The target was a bacterial PilZ domain protein.

Target sequence: MVEKRKTGRSKKRLSLRFGTDTPSRLAFTEDVSPRGLFIKTTNLCPPGTLIQIELELPDSEPVFLEGMVRWSKKVPPQVIHLVRKSGMGIKITQFIAGEERYRRFIDELRRTP

Starting antibody Fv, numbered sequentially along each chain: VH: EVQLVESGGGLVQPGGSLRLSCAASGFDNSDIRIHWVRQAPGKGLEWVASIKMSDGDTSYADSVKGRFTISADTSKNTAYLQMNSLRAEDTAVYYCARLIFYGGFYWGQGTLVTVSS VL: DIQMTQSPSSLSASVGDRVTITCRASQSIKKGLAWYQQKPGKAPKLLIYSTNILLSGVPSRFSGSRSGTDFTLTISSLQPEDFATYYCQQKDSTTSTFGQGTKVEIK

Here is the predicted structure of the unmutated complex.
Amino acid sequence: MVEKRKTGRSKKRLSLRFGTDTPSRLAFTEDVSPRGLFIKTTNLCPPGTLIQIELELPDSEPVFLEGMVRWSKKVPPQVIHLVRKSGMGIKITQFIAGEERYRRFIDELRRTP
Amino acid sequence: EVQLVESGGGLVQPGGSLRLSCAASGFDNSDIRIHWVRQAPGKGLEWVASIKMSDGDTSYADSVKGRFTISADTSKNTAYLQMNSLRAEDTAVYYCARLIFYGGFYWGQGTLVTVSS
Amino acid sequence: DIQMTQSPSSLSASVGDRVTITCRASQSIKKGLAWYQQKPGKAPKLLIYSTNILLSGVPSRFSGSRSGTDFTLTISSLQPEDFATYYCQQKDSTTSTFGQGTKVEIK
Repeated sequence: MVEKRKTGRSKKRLSLRFGTDTPSRLAFTEDVSPRGLFIKTTNLCPPGTLIQIELELPDSEPVFLEGMVRWSKKVPPQVIHLVRKSGMGIKITQFIAGEERYRRFIDELRRTP
Repeated sequence: EVQLVESGGGLVQPGGSLRLSCAASGFDNSDIRIHWVRQAPGKGLEWVASIKMSDGDTSYADSVKGRFTISADTSKNTAYLQMNSLRAEDTAVYYCARLIFYGGFYWGQGTLVTVSS
Repeated sequence: DIQMTQSPSSLSASVGDRVTITCRASQSIKKGLAWYQQKPGKAPKLLIYSTNILLSGVPSRFSGSRSGTDFTLTISSLQPEDFATYYCQQKDSTTSTFGQGTKVEIK
């Protein structure tokens, strides 16, 4: 909750598919913002990678976007049960379709803590 | 910002050679496929060649096979189109492009190649 | 290789007209089709991908549809900024094929 105001990020679990060519790998967000996502996944891409994302929104059509991996974090197997934070921080580089739906959704989240 | 920038166009005589560059900026991913598409003056779009940056897999249009070679330098995040045995009909604006979702392209600004005596 | 036959090659229309452009694929395509707008001296601009998905920021007057191997771009009410050349594009995993283009001119 505290991070929401500083970064504009809201904790929200949304289903998505992602990939470098075709968005084929299933994953979920842990938080979302106007300009970024955190994707919880063990299928990591290195920083600087462009990925294609098909993001599911509640009760509306998907958002299609492209993002760049800003950082990735792999939790070693030995500690994964203690820290469930393997994933990627994504900067949204462009919206392919559904930008208005995404922005309305994010605005709604920021108004209803 | 992710961008593709073409360079290396110019005037060249028939039978000559020219190398075009497509510099990608804003990422360092080698998993994308870079395409070259050309457009002769007053004509439509013609796909020329592609290369997958990560493994160097290439494909060519029949009109350029044996004359053009596409290559990649992943350390510079750049693809090259080596054009040899140039002909007047190769005169065109050459665009580099990358794929987004299911077959759409985003394009660079283009570089003009003129093959003329 | 898949051939894309685009029609008409040109058309004249007035502001407010409904405009329809068709591309026919020589064989079935799996991933759908993209549509581009190009103005003189500019690179092509993607309007629609996957047959009927509008790119972000593209006006809702543009739409795409499919019937078998026939693909259609429709502009429901033509605006002054829509006078341009339009191309369809099919892509497989490594290659791409474009229609010949349709020039939309002011009447």

All structures and binding effects described here were predicted by computation, not measured.

Carrying heavy I100A, the modelled complex appeared less stable than with the starting sequence. Heavy Ile100, in CDR-H3, had rested against target Ile96, and the alanine variant gave no reliable binding pose. Shrinking the side chain to a methyl probably removed useful hydrophobic contact.

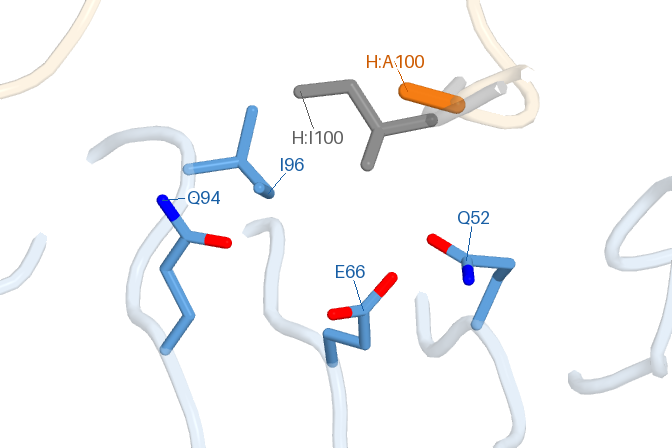
Heavy I100A near target Gln52, Glu66, Gln94 and Ile96, with the old side chain gray, the new one orange and the target's residues blue. Throughout, dashed lines are the polar contacts of just the one model drawn; the discussion ignores those that don't recur across predictions.

The heavy I32Q + light T51D variant was predicted to bind more favorably than the starting sequence. Heavy position 32, in CDR-H1, went from having no consistent contact to grazing target Thr20 and Leu50, while light position 51, in CDR-L2, had no stable contact with either side chain. Such faint changes did not explain the gain. Both substitutions were kept in the parent sequence, the best design so far and the base for further variants.

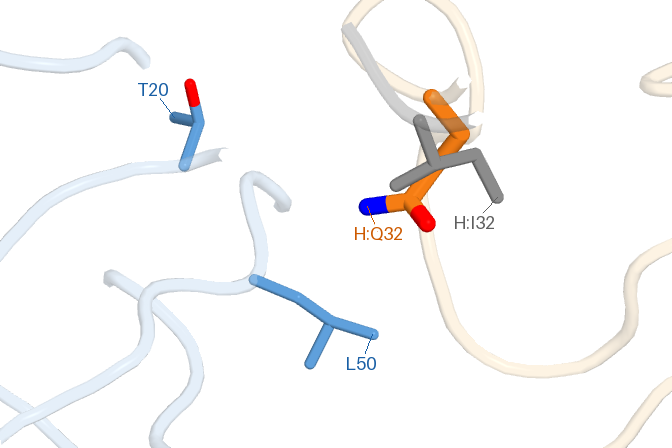
Heavy I32Q beside target Thr20 and Leu50.

Heavy F27P + heavy D28E + light Y49N compromised predicted affinity. In the parent, heavy Phe27 lay against target Leu50, heavy Asp28 formed a backbone hydrogen bond with target Gly48, and light Tyr49 touched target Ile96. The variant could not be placed on the target with confidence. Proline may have distorted CDR-H1 next to that bond, though any of the substitutions could have contributed.

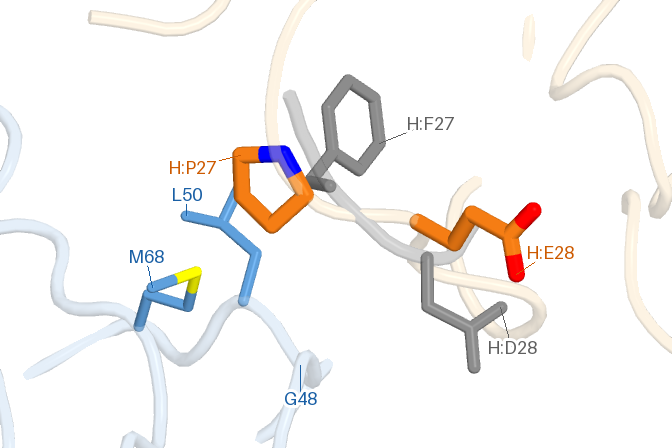
Heavy F27P and D28E with target Gly48, Leu50 and Met68.

For heavy D28L + heavy F101L + light S56V, the computed effect on binding was strongly unfavorable. Heavy Phe101 of CDR-H3 had nestled among target Pro23, Gln52, Ile53, Phe64, Leu65 and Ile96, while heavy Asp28 and light Ser56 had made backbone hydrogen bonds to target Gly48 and Ile96, respectively. No dependable pose emerged. Losing such a well-surrounded ring was a plausible cause, but it was not tested alone here.

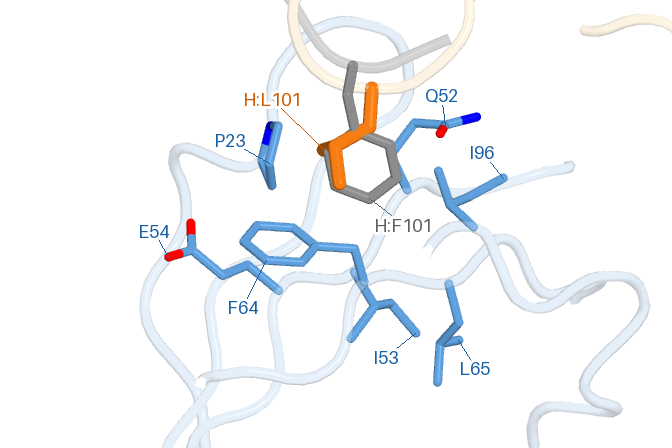
Heavy F101L among target Pro23, Gln52, Ile53, Glu54, Phe64, Leu65 and Ile96.

With light Y49L, the modelled complex appeared far more stable than the parent's. This framework residue just before CDR-L2 had packed against target Ile96 as tyrosine and only brushed it as leucine. Meanwhile heavy Ile100 gained contact with target Gln52, and heavy Tyr106 recovered the packing and hydrogen bond with target Gln94 seen in the starting design. A smaller, still hydrophobic side chain may have let CDR-H3 settle better. This variant became the parent sequence.

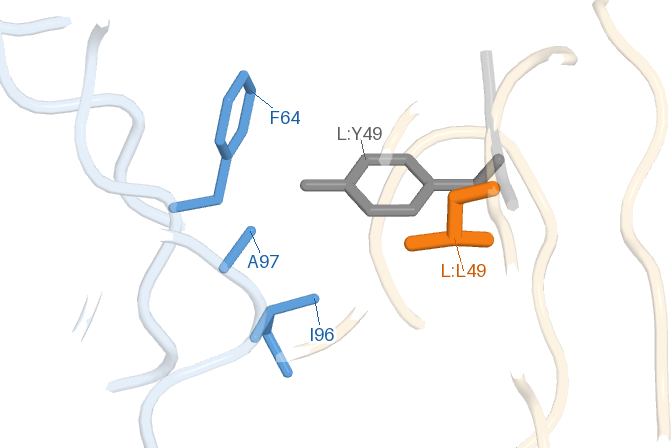
Light Y49L near target Phe64, Ile96 and Ala97.

The heavy F105I variant was predicted to bind less favorably than the parent. In CDR-H3, heavy Phe105 had made no lasting target contact, whereas isoleucine reached target Ile96. Hydrogen bonds appeared from heavy Gln32, Phe101 and Tyr106 to target Leu50, Gln52 and Glu66, respectively, and one between heavy Tyr102 and target Glu54 disappeared. The contacts did not account for the decline; perhaps the ring helped support the loop.

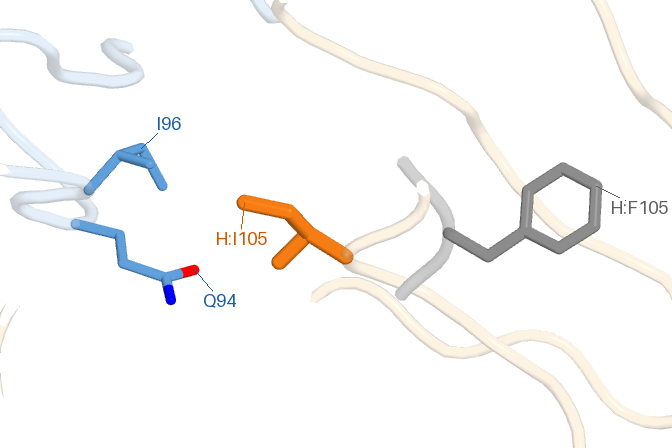
Heavy F105I beside target Gln94 and Ile96.

Heavy F27A + heavy D28L + heavy Y106R lowered predicted affinity. The CDR-H1 positions lost their hold on target Leu50 and Gly48. Heavy Arg106 only skimmed target Gln94 and Ile96, where tyrosine had packed against both and hydrogen-bonded to the glutamine. Heavy Glu1 picked up contact with target Gln94, and heavy Phe101 gained a backbone hydrogen bond to target Gln52, but these apparently did not make up for loosening two parts of the interface.

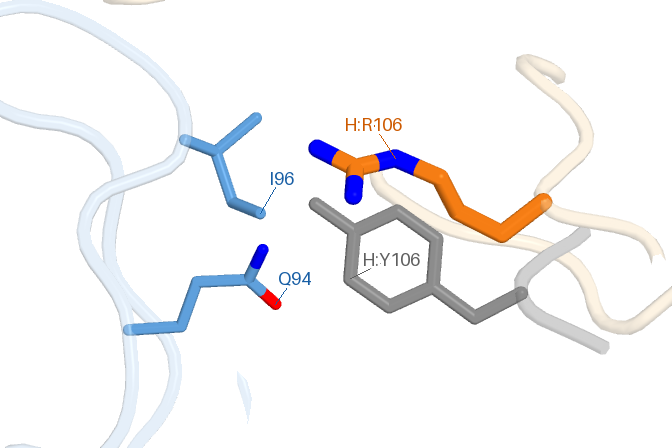
Heavy Y106R beside target Gln94 and Ile96.

The prediction for heavy D28S + heavy Y102G + heavy Y106F was favorable. Heavy Ser28 retained the backbone bond to target Gly48, and heavy Phe106 stayed against target Ile96 while giving up Gln94. Glycine at heavy 102 traded tyrosine's hydrogen bond to target Glu54 for a backbone-to-backbone bond with target Asp21.

Heavy Ile100 eased away from target Gln52, but heavy Asp31 gained a hydrogen bond to target Thr20, heavy Arg33 gained one to target Asp21, and heavy Lys52 formed a salt bridge with that aspartate. Removing the bulky ring at heavy 102 may have let this target loop approach, although no substitution was isolated. All three were carried forward.

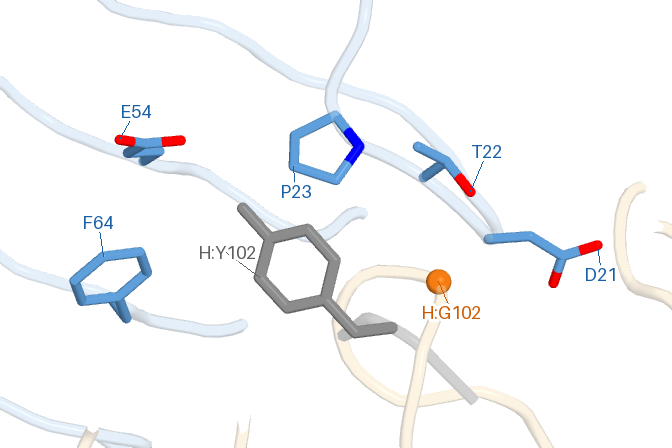
Heavy Y102G with target Asp21, Thr22, Pro23, Glu54 and Phe64.

Carrying heavy K52Y + heavy I100L + heavy G104F, the modelled complex appeared more stable than the parent's. In CDR-H2, heavy Tyr52 replaced lysine's salt bridge with packing against target Asp21 and a hydrogen bond to target Thr20. Heavy Leu100 sat snugly against target Gln52, Glu66 and Ile96, which isoleucine had only grazed. Heavy position 104 made no consistent contact before or after.

Heavy Asn29 also gained a backbone bond to target Gly48 and contact with Thr49, and heavy Gln32 bonded to the backbone of target Leu50. Heavy Val2 left that leucine, and the recent hydrogen bonds from heavy Asp31 and Arg33 were lost. Better shape matching plausibly outweighed those losses, and the three substitutions entered the parent sequence together.

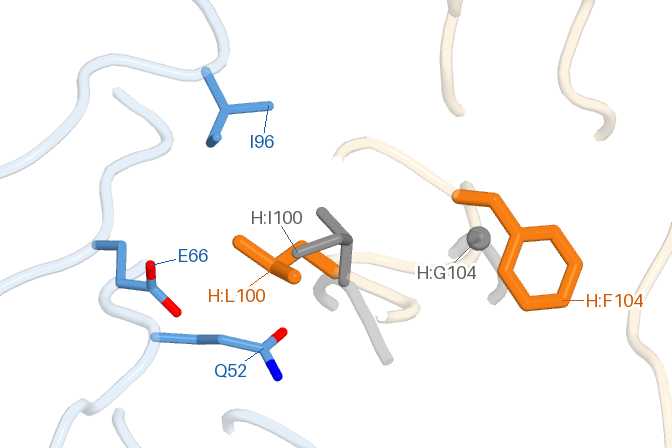
Heavy I100L and G104F with target Gln52, Glu66 and Ile96.

The heavy R98Y + heavy F101L variant was predicted to bind far less favorably than the parent, and no trustworthy pose was found. It removed both the salt bridge from heavy Arg98 to target Glu66 and the ring of heavy Phe101, whose contacts now included target Glu54. Tyrosine carries no positive charge and leucine lacks the broad aromatic face, so either loss could have mattered.

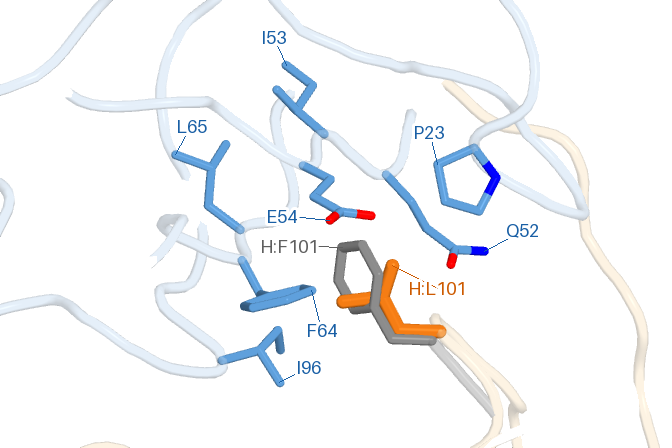
Heavy F101L, with the variant laid onto the earlier design's pose, among target Pro23, Gln52, Ile53, Glu54, Phe64, Leu65 and Ile96.

Heavy F101D sharply reduced predicted affinity. The phenylalanine's extensive packing and its backbone bond to target Gln52 gave way to an uncertain pose. This substitution isolated the position and suggested that a small, charged side chain was a poor match for the largely hydrophobic patch, especially with acidic target Glu54 alongside.

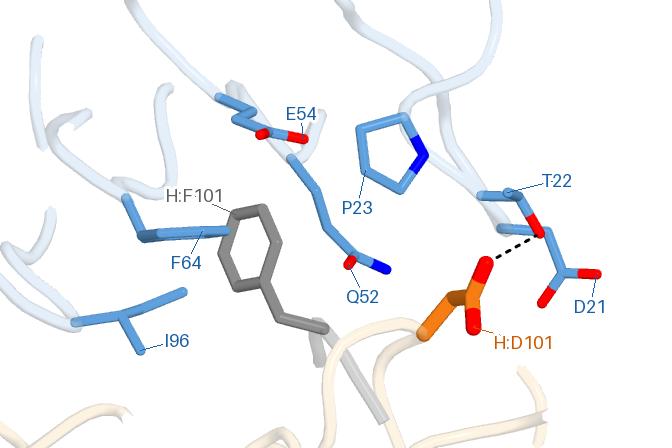
Heavy F101D with target Asp21, Thr22, Pro23, Gln52, Glu54, Phe64 and Ile96.

Heavy R33S + heavy Y52L had an unfavorable computed effect on binding. Heavy Arg33 had formed a salt bridge with target Asp21, and heavy Tyr52 had leaned on the same residue while hydrogen-bonding to target Thr20. Serine and leucine hardly reached the aspartate. Heavy Asn29, Leu100 and Phe101 also lost contact with target Gly48, Ile96 and Glu54, respectively, suggesting that the grip on this loop helped seat the rest of the interface.

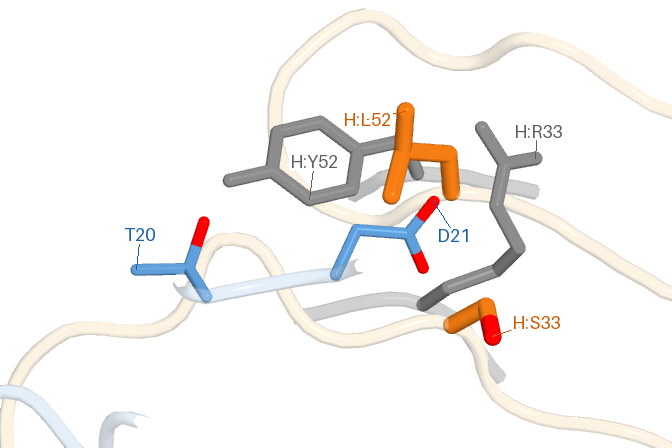
Heavy R33S and Y52L with target Thr20 and Asp21.

With light L54I, the modelled complex appeared about as stable as the parent's. Both side chains at this CDR-L2 position made only glancing contact with target Ala97, so exchanging the isomers probably had little to disturb. The parent sequence kept leucine.

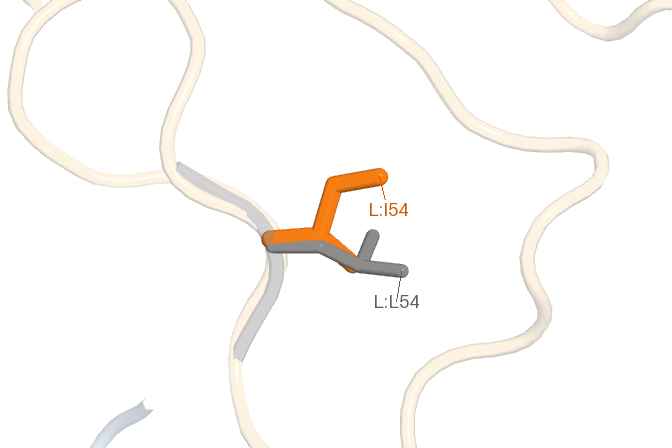
Light L54I, with no target residue close enough to be drawn.

The light S56T variant was predicted to bind about as favorably as the parent. Threonine preserved the backbone-to-backbone bond with target Ile96, and exchanged serine's hydrogen bonds to the backbone of target Gly98 and Glu99 for packing against Glu99. The trade seemed roughly even, and serine stayed.

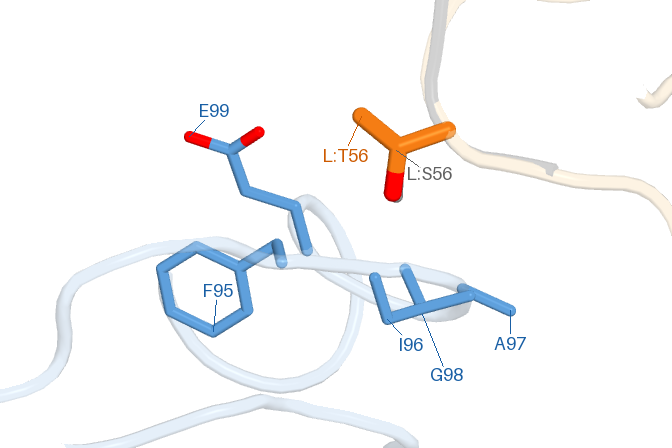
Light S56T with target Phe95, Ile96, Ala97, Gly98 and Glu99.

Heavy Y52F + light L55D + light S56T severely compromised predicted affinity. Heavy Phe52 still touched target Thr20 and Asp21 but had no hydroxyl for the hydrogen bond, and heavy Asn29 lost its bond to target Gly48. Light Thr56 bonded only to the backbone of target Ile96. Light Leu55 had packed against that isoleucine, whereas aspartate scarcely met it. Since S56T alone had been neutral, the likelier causes were the charge beside a hydrophobic side chain, the missing hydroxyl, or both.

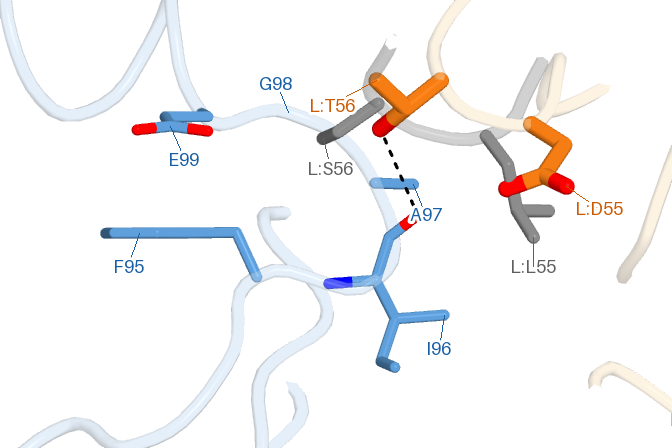
Light L55D and S56T with target Phe95, Ile96, Ala97, Gly98 and Glu99.

For heavy F101I + light L54D, the prediction was unfavorable. Heavy Ile101 kept the backbone bond to target Gln52, but its packing shrank to target Pro23 and Phe64. Light Asp54 remained marginal, brushing target Ile96 and Ala97, while light Leu55 lost contact with target Ile96 and light Ser56 its bond to target Gly98. Isoleucine seemed unable to fill the ring's space, though the aspartate may also have unsettled CDR-L2.

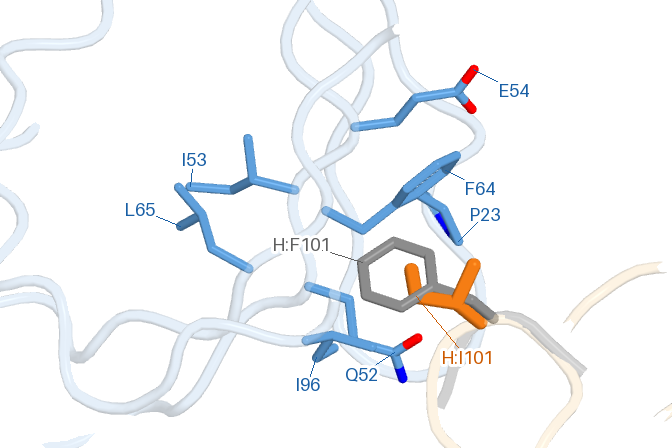
Heavy F101I among target Pro23, Gln52, Ile53, Glu54, Phe64, Leu65 and Ile96.

Carrying heavy Q32A + heavy Y52K + heavy L99K, the modelled complex appeared less stable than the parent's. Alanine lost glutamine's bond to the backbone of target Leu50. Lysine at heavy 52 neither kept tyrosine's contacts nor restored its own earlier salt bridge, and heavy position 99 only grazed target Gln52 either way. Heavy Ser28 and Asn29 lost their bonds to target Gly48, and heavy Arg33 its packing on target Asp21, pointing to a general loosening of CDR-H1.

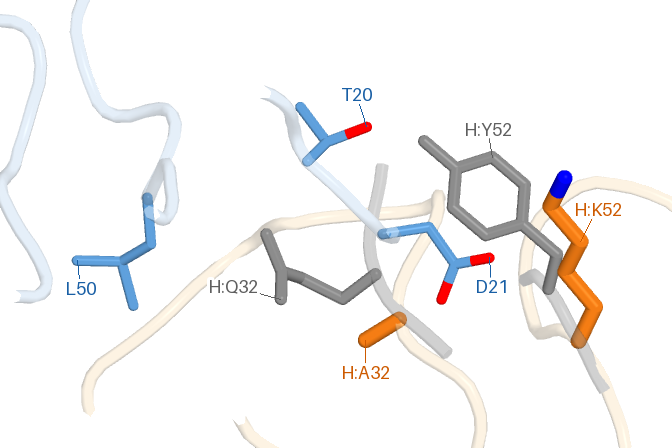
Heavy Q32A and Y52K with target Thr20, Asp21 and Leu50.

The light L54V variant was predicted to bind about as favorably as the parent. Valine, like leucine, just skimmed target Ala97, consistent with a peripheral position that tolerated similar aliphatic side chains. The parent sequence was unchanged.

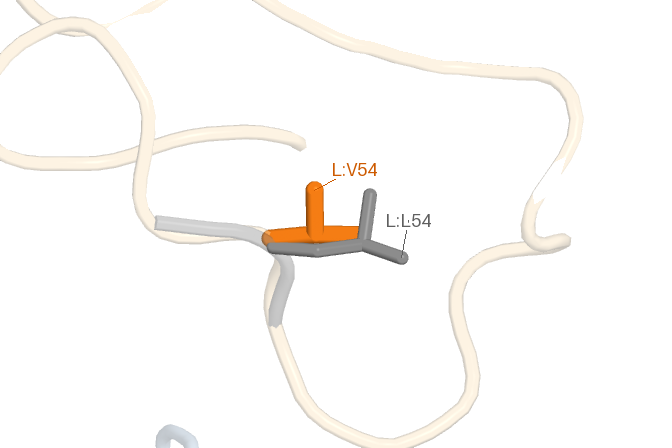
Light L54V, with no target residue close enough to be drawn.

The best design overall carried heavy D28S + I32Q + K52Y + I100L + Y102G + G104F + Y106F and light Y49L + T51D. It was predicted to bind far better than the starting antibody, with a confidently modelled interface.

Final sequence: VH: EVQLVESGGGLVQPGGSLRLSCAASGFSNSDQRIHWVRQAPGKGLEWVASIYMSDGDTSYADSVKGRFTISADTSKNTAYLQMNSLRAEDTAVYYCARLLFGGFFFWGQGTLVTVSS VL: DIQMTQSPSSLSASVGDRVTITCRASQSIKKGLAWYQQKPGKAPKLLILSDNILLSGVPSRFSGSRSGTDFTLTISSLQPEDFATYYCQQKDSTTSTFGQGTKVEIK

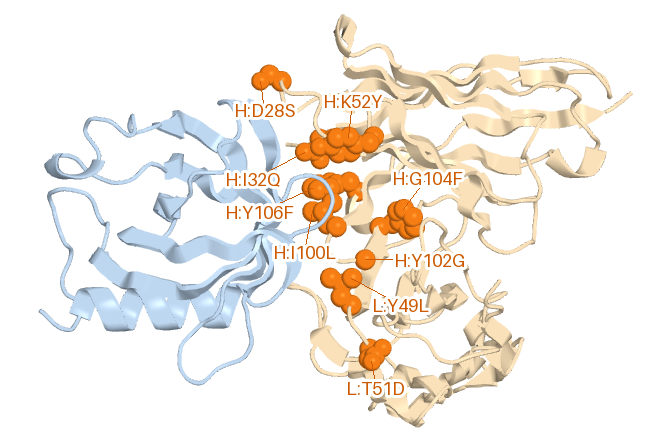
The whole final complex, with the target pale blue, the binder pale orange and the side chains that differ from the start shown as orange spheres.

The predictions favored a hydrophobic core built around heavy Phe101, whose ring covered the target patch including Pro23, Ile53, Phe64, Leu65 and Ile96. Every variant that replaced it fared worse, although only aspartate was tried alone. Target Ile96 was best surrounded by nonpolar side chains, ultimately also heavy Leu100, heavy Phe105 and light Leu55, with light Ile53 against target Phe64 and heavy Phe106 against target Gln94. Bigger was not always better: leucine in place of tyrosine at light 49 gave the clearest gain from a single substitution.

Around that core, the favored design paired heavy Arg98 with target Glu66 and heavy Arg33 with target Asp21, and used heavy Tyr52 to reach target Thr20. It also bonded to exposed target backbone, through heavy Ser28 and Asn29 at Gly48, heavy Gln32 at Leu50, and light Ser56 at Ile96, Gly98 and Glu99, while heavy Phe27 covered the target's Leu50 side chain. Much of this support came from combined substitutions, so individual contributions remained uncertain.

Light 54 tolerated isoleucine or valine, and light 56 threonine. The predictions argued against shrinking heavy 100 or 101, putting charge next to the target's hydrophobic patch, and stripping the contacts that held its Thr20–Asp21 loop and Gly48–Leu50 strand.